# Shaping a minibinder for UDP-N-acetylmuramyl peptide synthase

The target is a Bifidobacterium UDP-N-acetylmuramyl peptide synthase, possibly just one domain of it. The site combines helices, loops and a little strand.

Target sequence: MSVVTEAVGRRMTLGDICSRYGFELVPQFAGSVTITSISSDIDSIMPGALFTPLQDVDAETLHIAHTRGAYAAIVPHTSEQVGRQAGYPVIIAQPTPEQIGALAASIAGEPSHALAVFAVGGQDGDEVQATAIRLATFLHMLGNPVGQVNAAGSSSLERQLNLSYPLDIYDIQHTMAVCAEDGAAAIIIALEPGTLADHALEGTSVDVAGSCDALTPTLLKTTLADWTQRYGLSLEGNNQMIYQRDAETDEIAAEAVDGSAGVGDASRLSLSIAMVMAAGVRKSNIRNALRVSSEMQ

Starting binder, 73 residues: MTLEEEWDKEFRPLKNLILSLLSSNDFEGAKRLLDAGREKFGASDDPGIRELFARFEARFERLIEYRKREAER

Backbone model:
Amino acid sequence: MSVVTEAVGRRMTLGDICSRYGFELVPQFAGSVTITSISSDIDSIMPGALFTPLQDVDAETLHIAHTRGAYAAIVPHTSEQVGRQAGYPVIIAQPTPEQIGALAASIAGEPSHALAVFAVGGQDGDEVQATAIRLATFLHMLGNPVGQVNAAGSSSLERQLNLSYPLDIYDIQHTMAVCAEDGAAAIIIALEPGTLADHALEGTSVDVAGSCDALTPTLLKTTLADWTQRYGLSLEGNNQMIYQRDAETDEIAAEAVDGSAGVGDASRLSLSIAMVMAAGVRKSNIRNALRVSSEMQ
Amino acid sequence: MTLEEEWDKEFRPLKNLILSLLSSNDFEGAKRLLDAGREKFGASDDPGIRELFARFEARFERLIEYRKREAER
């Protein structure tokens, strides 16, 4: 007997969505309609899409979305009459960012479950971007295929991604799905406003978060609250920690960096080491890999 | 609790440890943990969990192949 493997992506019905979140479906008998993508951007609609404009919408916009392939739309209560007149299924709801994130992640196939997700943040966006690049380089030097989400340049392994920044919830889930499909083990996300729109990480589980800035215990709490509120940062389990460089990782980084390294490379490498150790890579393996890399120069 | 929430809570710590062992060149340790995961998630009564684990298992094999090719360069 042959085994037929169903498509890996999660097919969702309108009935499932509405039952999960308590949303109203119009007409109620449309519950078996399936969707395969989600978009708030009318120009990105693909056949099988759930259109989510996130604001009041007029009949012309709903018509164009349907013509471009939307099977359904979510409309707010303030556009309810327009939605009821659309001529195809609509969900009357005002989803929270958390609900949109969960839905987008489900449709994308939960790509953050397949990746080790690293997020680097800080007050200086340029430093965050440079540090995310350094962490990506370090993870690759350790033998990992990596993806990177960064306004300085996003990539999936060797492939450069042409993205429009800042990235929203849908962009992040799609990008992670691309990286996972390409075989990335890890993804590095630059946690700063040039790269990420508000709430962009809703529906994404982050394994390791790090800060370019020194954090006292008080600053750690307020920073974590800010990143949660602004970006939808969600850290795994009991690990409510933002990692930072310390004396040990500074020492390891200093041993690896020669005098020709650019300004700030030692501090960026030090944070990168701290974050990779937080992910469970042993210190001795890090030292050995850095020593071998230096000798091959 | 949804399938995604149960998978994330139960499997994510194991996934992260497997990936960290690969990064530490402990391929035997990573394989042992993958095998342990197969006993729990590959035999799950939930077909969604079985499929999610099978997808990760296929990715593990590609990760091993990637590291072999990079070592040859």

The binder meets the target mainly through its first and third helices. Every structure and binding outcome here is a computer prediction, not a measurement. Each design changes binder residues in the best design so far and is compared with it.

## Glu4→Asn + Arg12→Leu + Lys15→Glu

In helix 1, Glu4 pairs with target Arg10, Arg12 with target Asp207 and Glu236, and Lys15 hydrogen-bonds to target backbone. What happens when all three change?

Predicted binding is severely impaired, with no reliable pose. Losing two positive charges near target acids is a plausible cause.

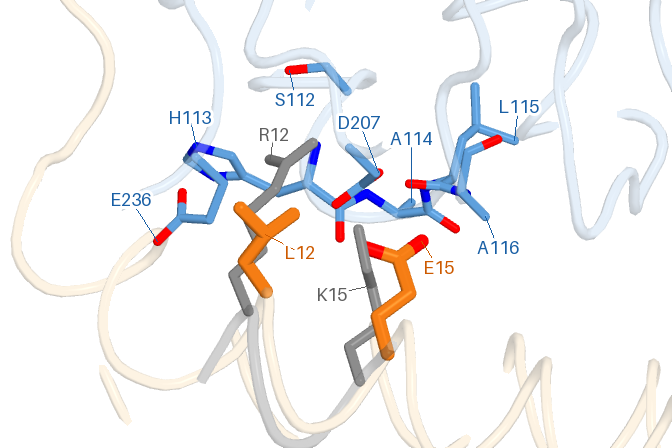
Arg12→Leu + Lys15→Glu overlaid on the earlier pose near target His113, Asp207 and Glu236, with old side chains gray, new ones orange and target residues blue. Each close-up shows one of several predicted models, with close polar atoms joined by dashes; the description keeps to bonds found in a majority of the models.

## Leu3→Gln + Arg12→Met + Tyr66→Leu

Leu3 grazes target Arg10, Arg12 holds its salt bridges, and Tyr66 in helix 3 hydrogen-bonds to target His140. How do these replacements fare?

They are predicted to impair binding greatly, and placement becomes uncertain. Methionine cannot form salt bridges and leucine lacks tyrosine's hydroxyl, so either could contribute.

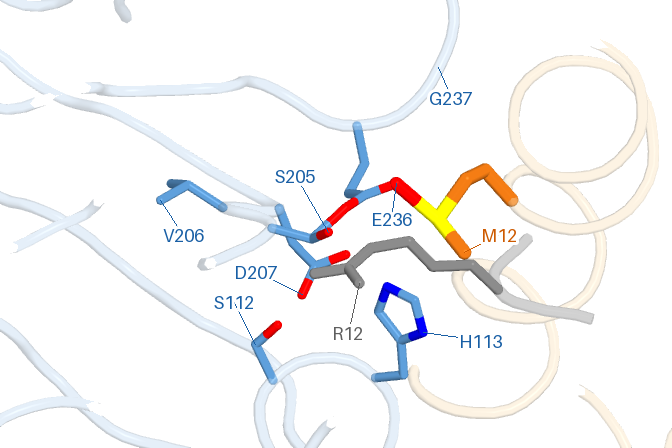
Arg12→Met near target Asp207 and Glu236.

## Asp8→Glu + Asn16→Leu

Asp8 hydrogen-bonds to target His113, and Asn16 to target Asp207. What does altering both do?

The pair is predicted to improve binding and is carried forward. Glu8 remains near target Glu236, Leu16 packs against target Asp207, and binder Ser20 gains a hydrogen bond to target Gly280's backbone. Helix 1 may sit more snugly, though neither change is isolated.

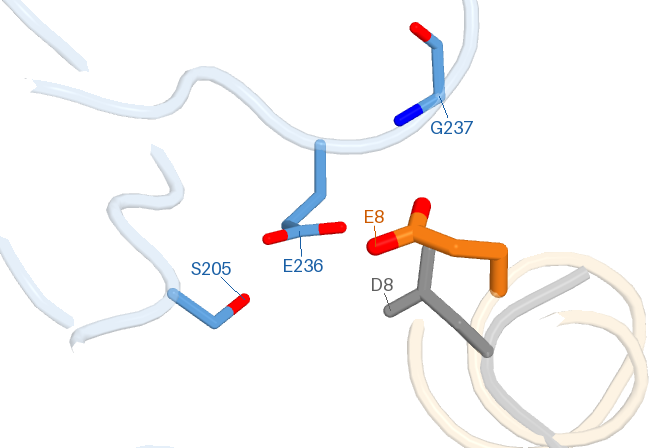
Asp8→Glu near target Ser205 and Glu236, with the old binder overlaid on the new pose.

## Trp7→Arg + Arg12→Asp + Arg59→Lys

Trp7 rests on target His113, Arg12 pairs with target Asp207, and Arg59 bonds to the backbone of target Ala180 and Ala184. What follows from replacing them?

Modelled binding is heavily impaired, and no dependable pose emerges. Asp12 would bring negative charge to an acidic patch, one likely problem.

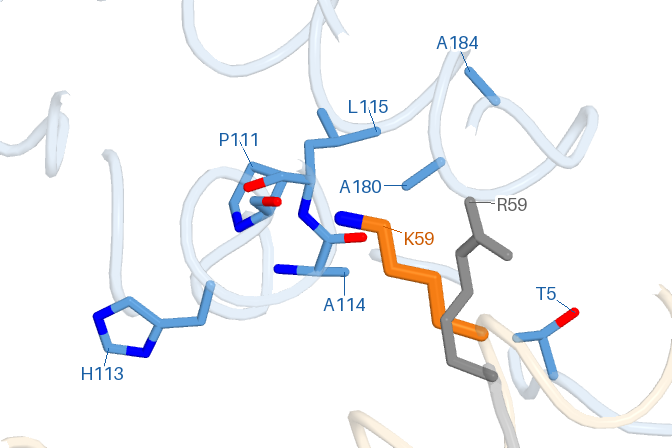
Arg59→Lys overlaid on the earlier pose near target Ala114, Ala180 and Ala184.

## Arg59→His

Arg59, in helix 3, also packs against target Ala114 and Ala180. How does histidine compare?

It is predicted to improve binding, and it stays. His59 packs on target Ala114 and hydrogen-bonds to its backbone. A compact polar ring may suit this alanine-rich surface better than a long charged chain.

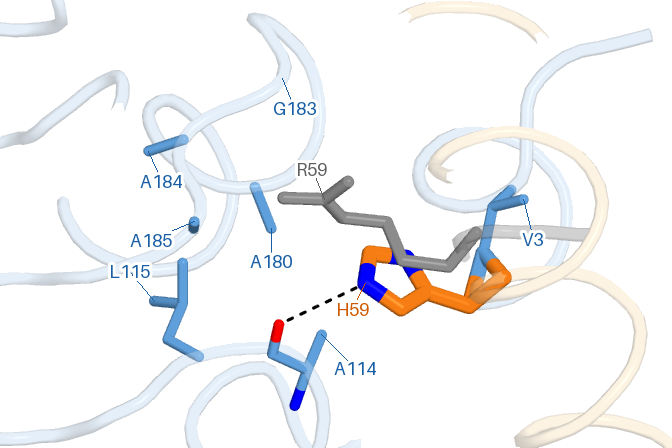
Arg59→His near target Ala114, Ala180 and Ala184.

## Arg12→His + Ser23→Asn + Ser24→Thr

Arg12 pairs with target Asp207, while Ser23 and Ser24 hydrogen-bond to target Asn144 and Asn285, respectively. What do other polar residues offer?

The prediction is sharply impaired binding. His12 hydrogen-bonds to target Asp207 and Glu236 but is usually uncharged, which may matter. Asn23 keeps its position's bond, whereas Thr24 loses it.

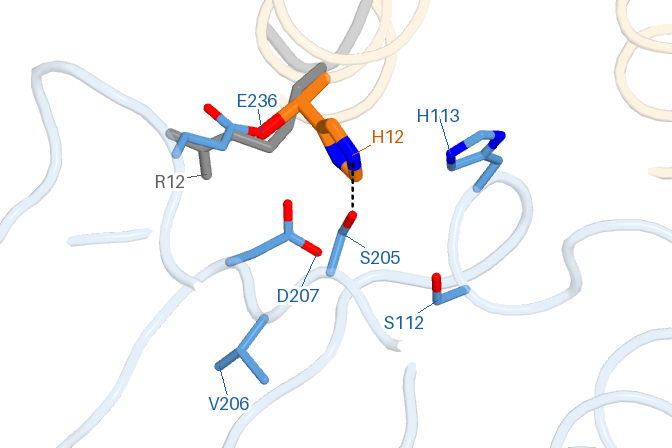
Arg12→His near target Asp207 and Glu236.

## Glu8→Arg + Arg12→Glu + Ser23→Arg

Glu8 lies against target Glu236, Arg12 pairs with target Asp207, and Ser23 bonds to target Asn144. Can the charges be rearranged?

This is predicted to impair binding substantially. Glu12 faces both target acids, probably with repulsion, and Arg8 forms no substitute salt bridge. Arg23 bonds to target Ala279's backbone instead.

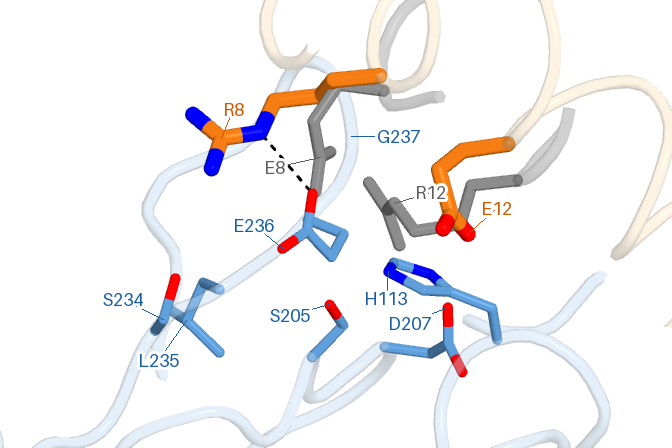
Arg12→Glu + Glu8→Arg near target Asp207 and Glu236.

## Arg62→Asn

Arg62, in helix 3, only brushes target Glu181. What does a shorter, neutral residue do?

Predicted binding is essentially unchanged, so arginine stays. Asn62 makes no lasting contact, suggesting that this position contributes little here.

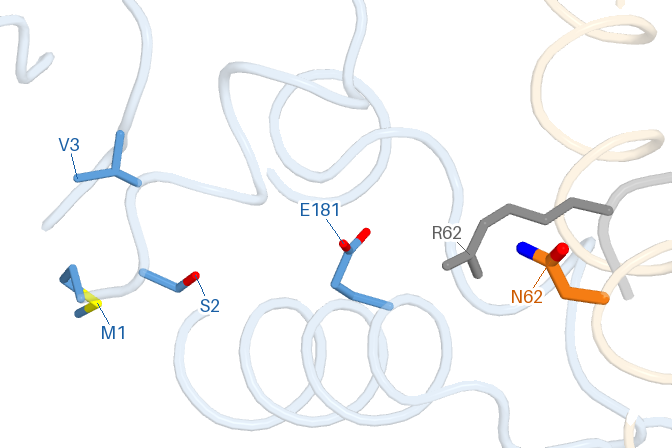
Arg62→Asn near target Glu181.

## Lys15→Asp + Leu52→Ile

Lys15 now pairs with target Asp207 and bonds to the backbone of target Ser112 and Leu115. Leu52 skims target His113. How does the interface respond?

Computed binding is badly impaired, and the pose shifts. Ile52 makes no persistent contact. Asp15 loses the backbone bonds and confronts target Asp207 with like charge, the likelier cause.

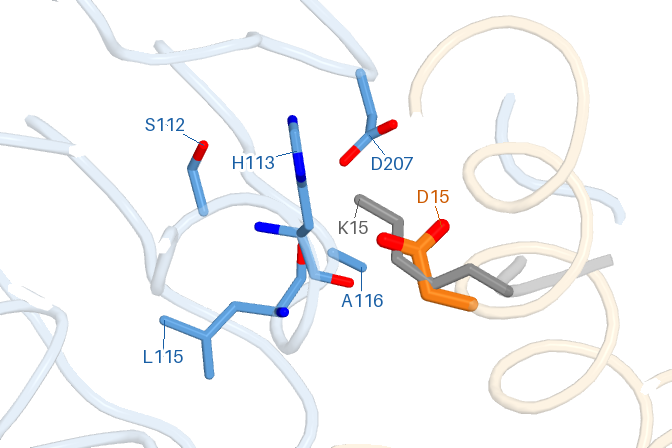
Lys15→Asp near target Ser112, Leu115 and Asp207.

## Leu14→Lys + Ser23→Asn + Ser24→Asp

Leu14 has no regular target contact, while the serines bond to target Asn144 and Asn285. What does this trio do?

It is predicted to improve binding and becomes the best design so far. Asp24 keeps the bond to target Asn285 and adds a salt bridge to target Arg282, a plausible source of the gain. Asn23 touches only lightly, and Lys14 stays clear. The pose shifts, with binder Arg12 switching from target Asp207 to Glu236.

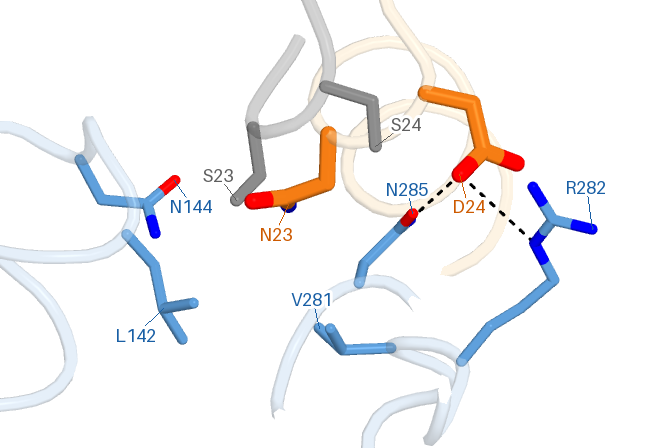
Ser23→Asn + Ser24→Asp near target Asn144, Arg282 and Asn285.

## Asp24→Ser + His59→Arg

Asp24 holds target Arg282 and Asn285, while His59 contacts target Ala114 and Ala184. What if both revert?

The reversion is predicted to impair binding. Ser24 loses the salt bridge and hydrogen bond, and Arg59 keeps a backbone bond to target Ala184 but leaves Ala114. Either loss could matter.

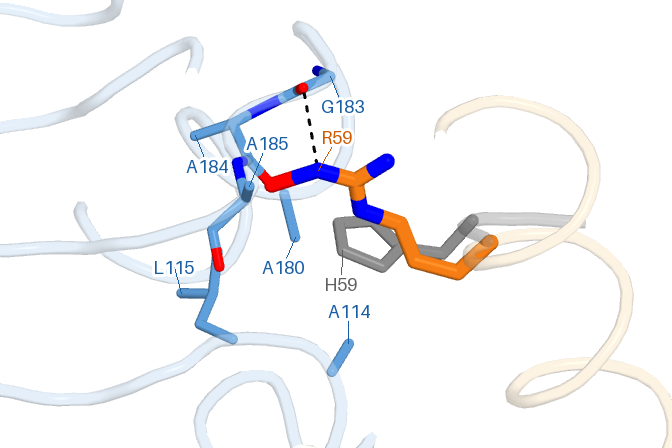
His59→Arg near target Ala114, Gly183 and Ala184.

## Phe60→Lys + Glu61→Lys

In helix 3, Phe60 just reaches target Ala114, and Glu61 has no stable target contact. What do two lysines bring?

Predicted binding improves, and both are kept. Lys60 hydrogen-bonds to target Ala114's backbone, which phenylalanine's ring cannot do. That may help, although contact-free Lys61 could contribute through overall charge.

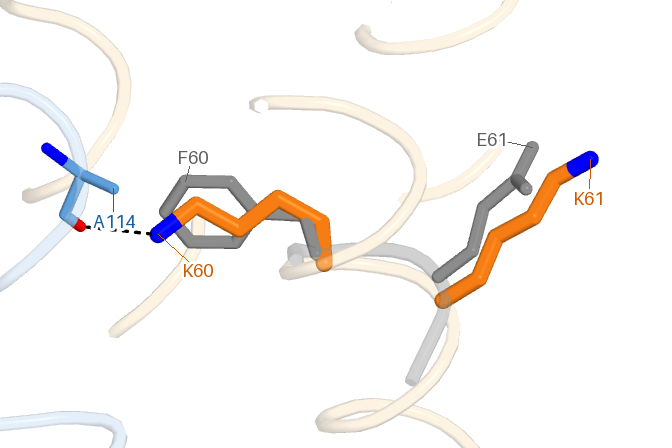
Phe60→Lys + Glu61→Lys with target Ala114.

## Ala36→Glu + Ser44→Ala

Neither Ala36 in helix 2 nor Ser44 in the following loop consistently touches the target. Does changing them matter?

They are predicted to impair binding severely, leaving no trustworthy pose. The contacts do not explain this.

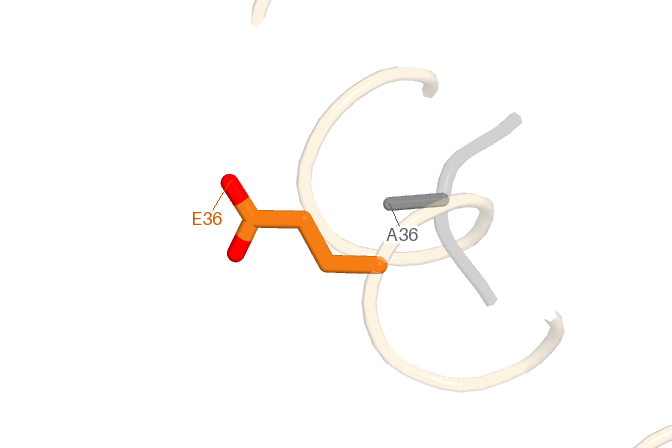
Ala36→Glu overlaid on the earlier pose, with no target residue close enough to draw.

## Asn23→Arg + Gly42→Glu + Glu51→Ala

Asn23 now bonds to target Asn144 and packs on target Val281. Gly42 sits apart, and Glu51 grazes target Arg10. How does this combination fare?

Modelled binding is greatly impaired, without a convincing pose. Arginine may be too bulky at 23, but the other changes could be responsible.

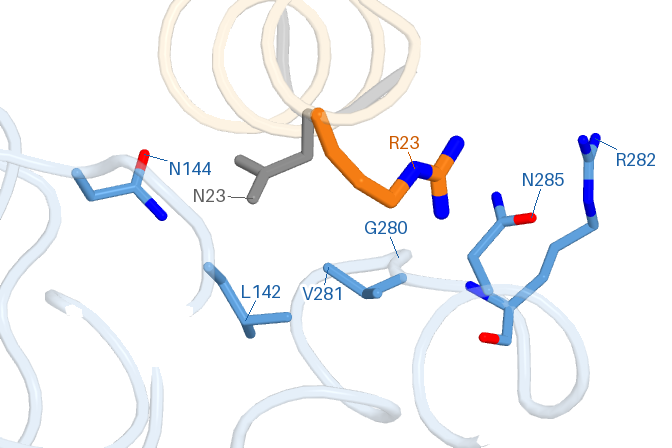
Asn23→Arg near target Asn144, Val281 and Arg282.

## Arg12→Tyr + Glu51→Leu + Phe56→Pro

Arg12 engages target His113 and Glu236, while Glu51 and Phe56 lightly touch target Arg10 and His113, respectively. What comes of replacing them?

Binding is predicted to be strongly impaired, and the binder docks differently. Tyr12 hydrogen-bonds to target Asp207, Leu51 packs on target Ala114 and Ala180, and Pro56 loses contact. The missing salt bridge may hurt, and proline may distort helix 3.

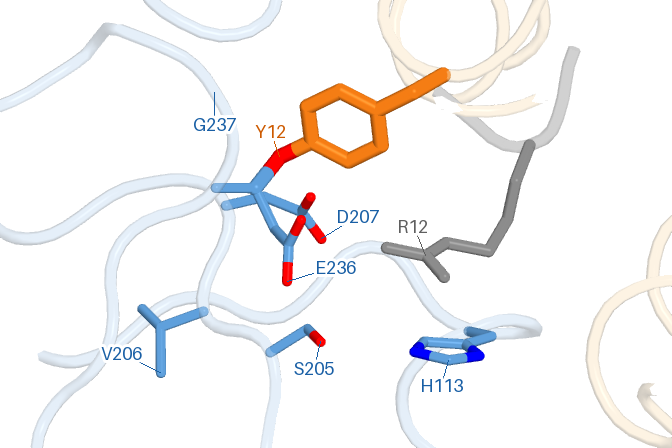
Arg12→Tyr near target His113, Asp207 and Glu236.

## Asp24→Ser

Asp24 still engages target Arg282 and Asn285. What does serine do by itself?

This single change is predicted to impair binding drastically, and the pose becomes unreliable. Serine cannot form a salt bridge, which suggests that the acid anchors this end of helix 1.

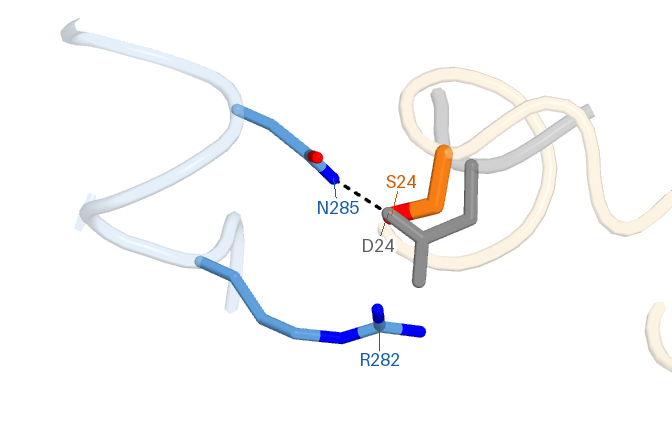
Asp24→Ser near target Arg282 and Asn285.

## What this target wants

The best design overall carries Asp8→Glu + Leu14→Lys + Asn16→Leu + Ser23→Asn + Ser24→Asp + Arg59→His + Phe60→Lys + Glu61→Lys. It has a confidently modelled interface and far better predicted binding than the start.

Final binder: MTLEEEWEKEFRPKKLLILSLLNDNDFEGAKRLLDAGREKFGASDDPGIRELFARFEAHKKRLIEYRKREAER

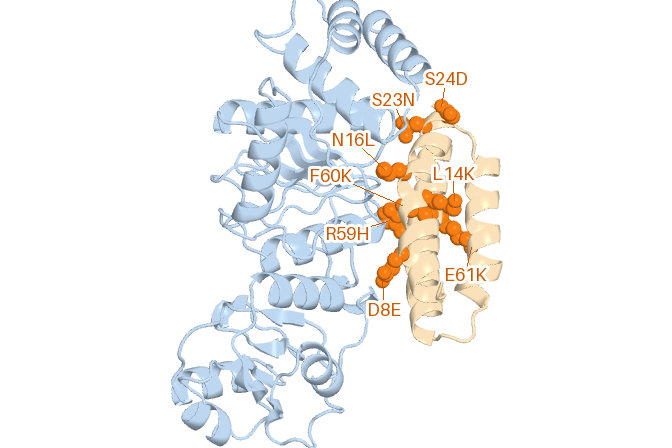
The final complex, with the target pale blue, the binder pale orange and changed side chains as orange spheres.

On helix 1, the predictions favor positive charge at Arg12 and Lys15, facing target Glu236 and Asp207, and an acid at 24, facing target Arg282. Between them, Leu16 supplies nonpolar packing, while the small polar Ser20 and Asn23 bond to target Gly280 and Asn144.

On helix 3, they favor histidine at 59 and side chains that donate hydrogen bonds to target backbone, such as Lys60 and Arg67. Leu63 and Tyr66 pack against target Pro145.

The predictions argue against removing the acid at 24 or the positive charges at 12 and 15, though those two are only ever replaced alongside other changes. They also caution against assuming that residues away from the interface are free to vary.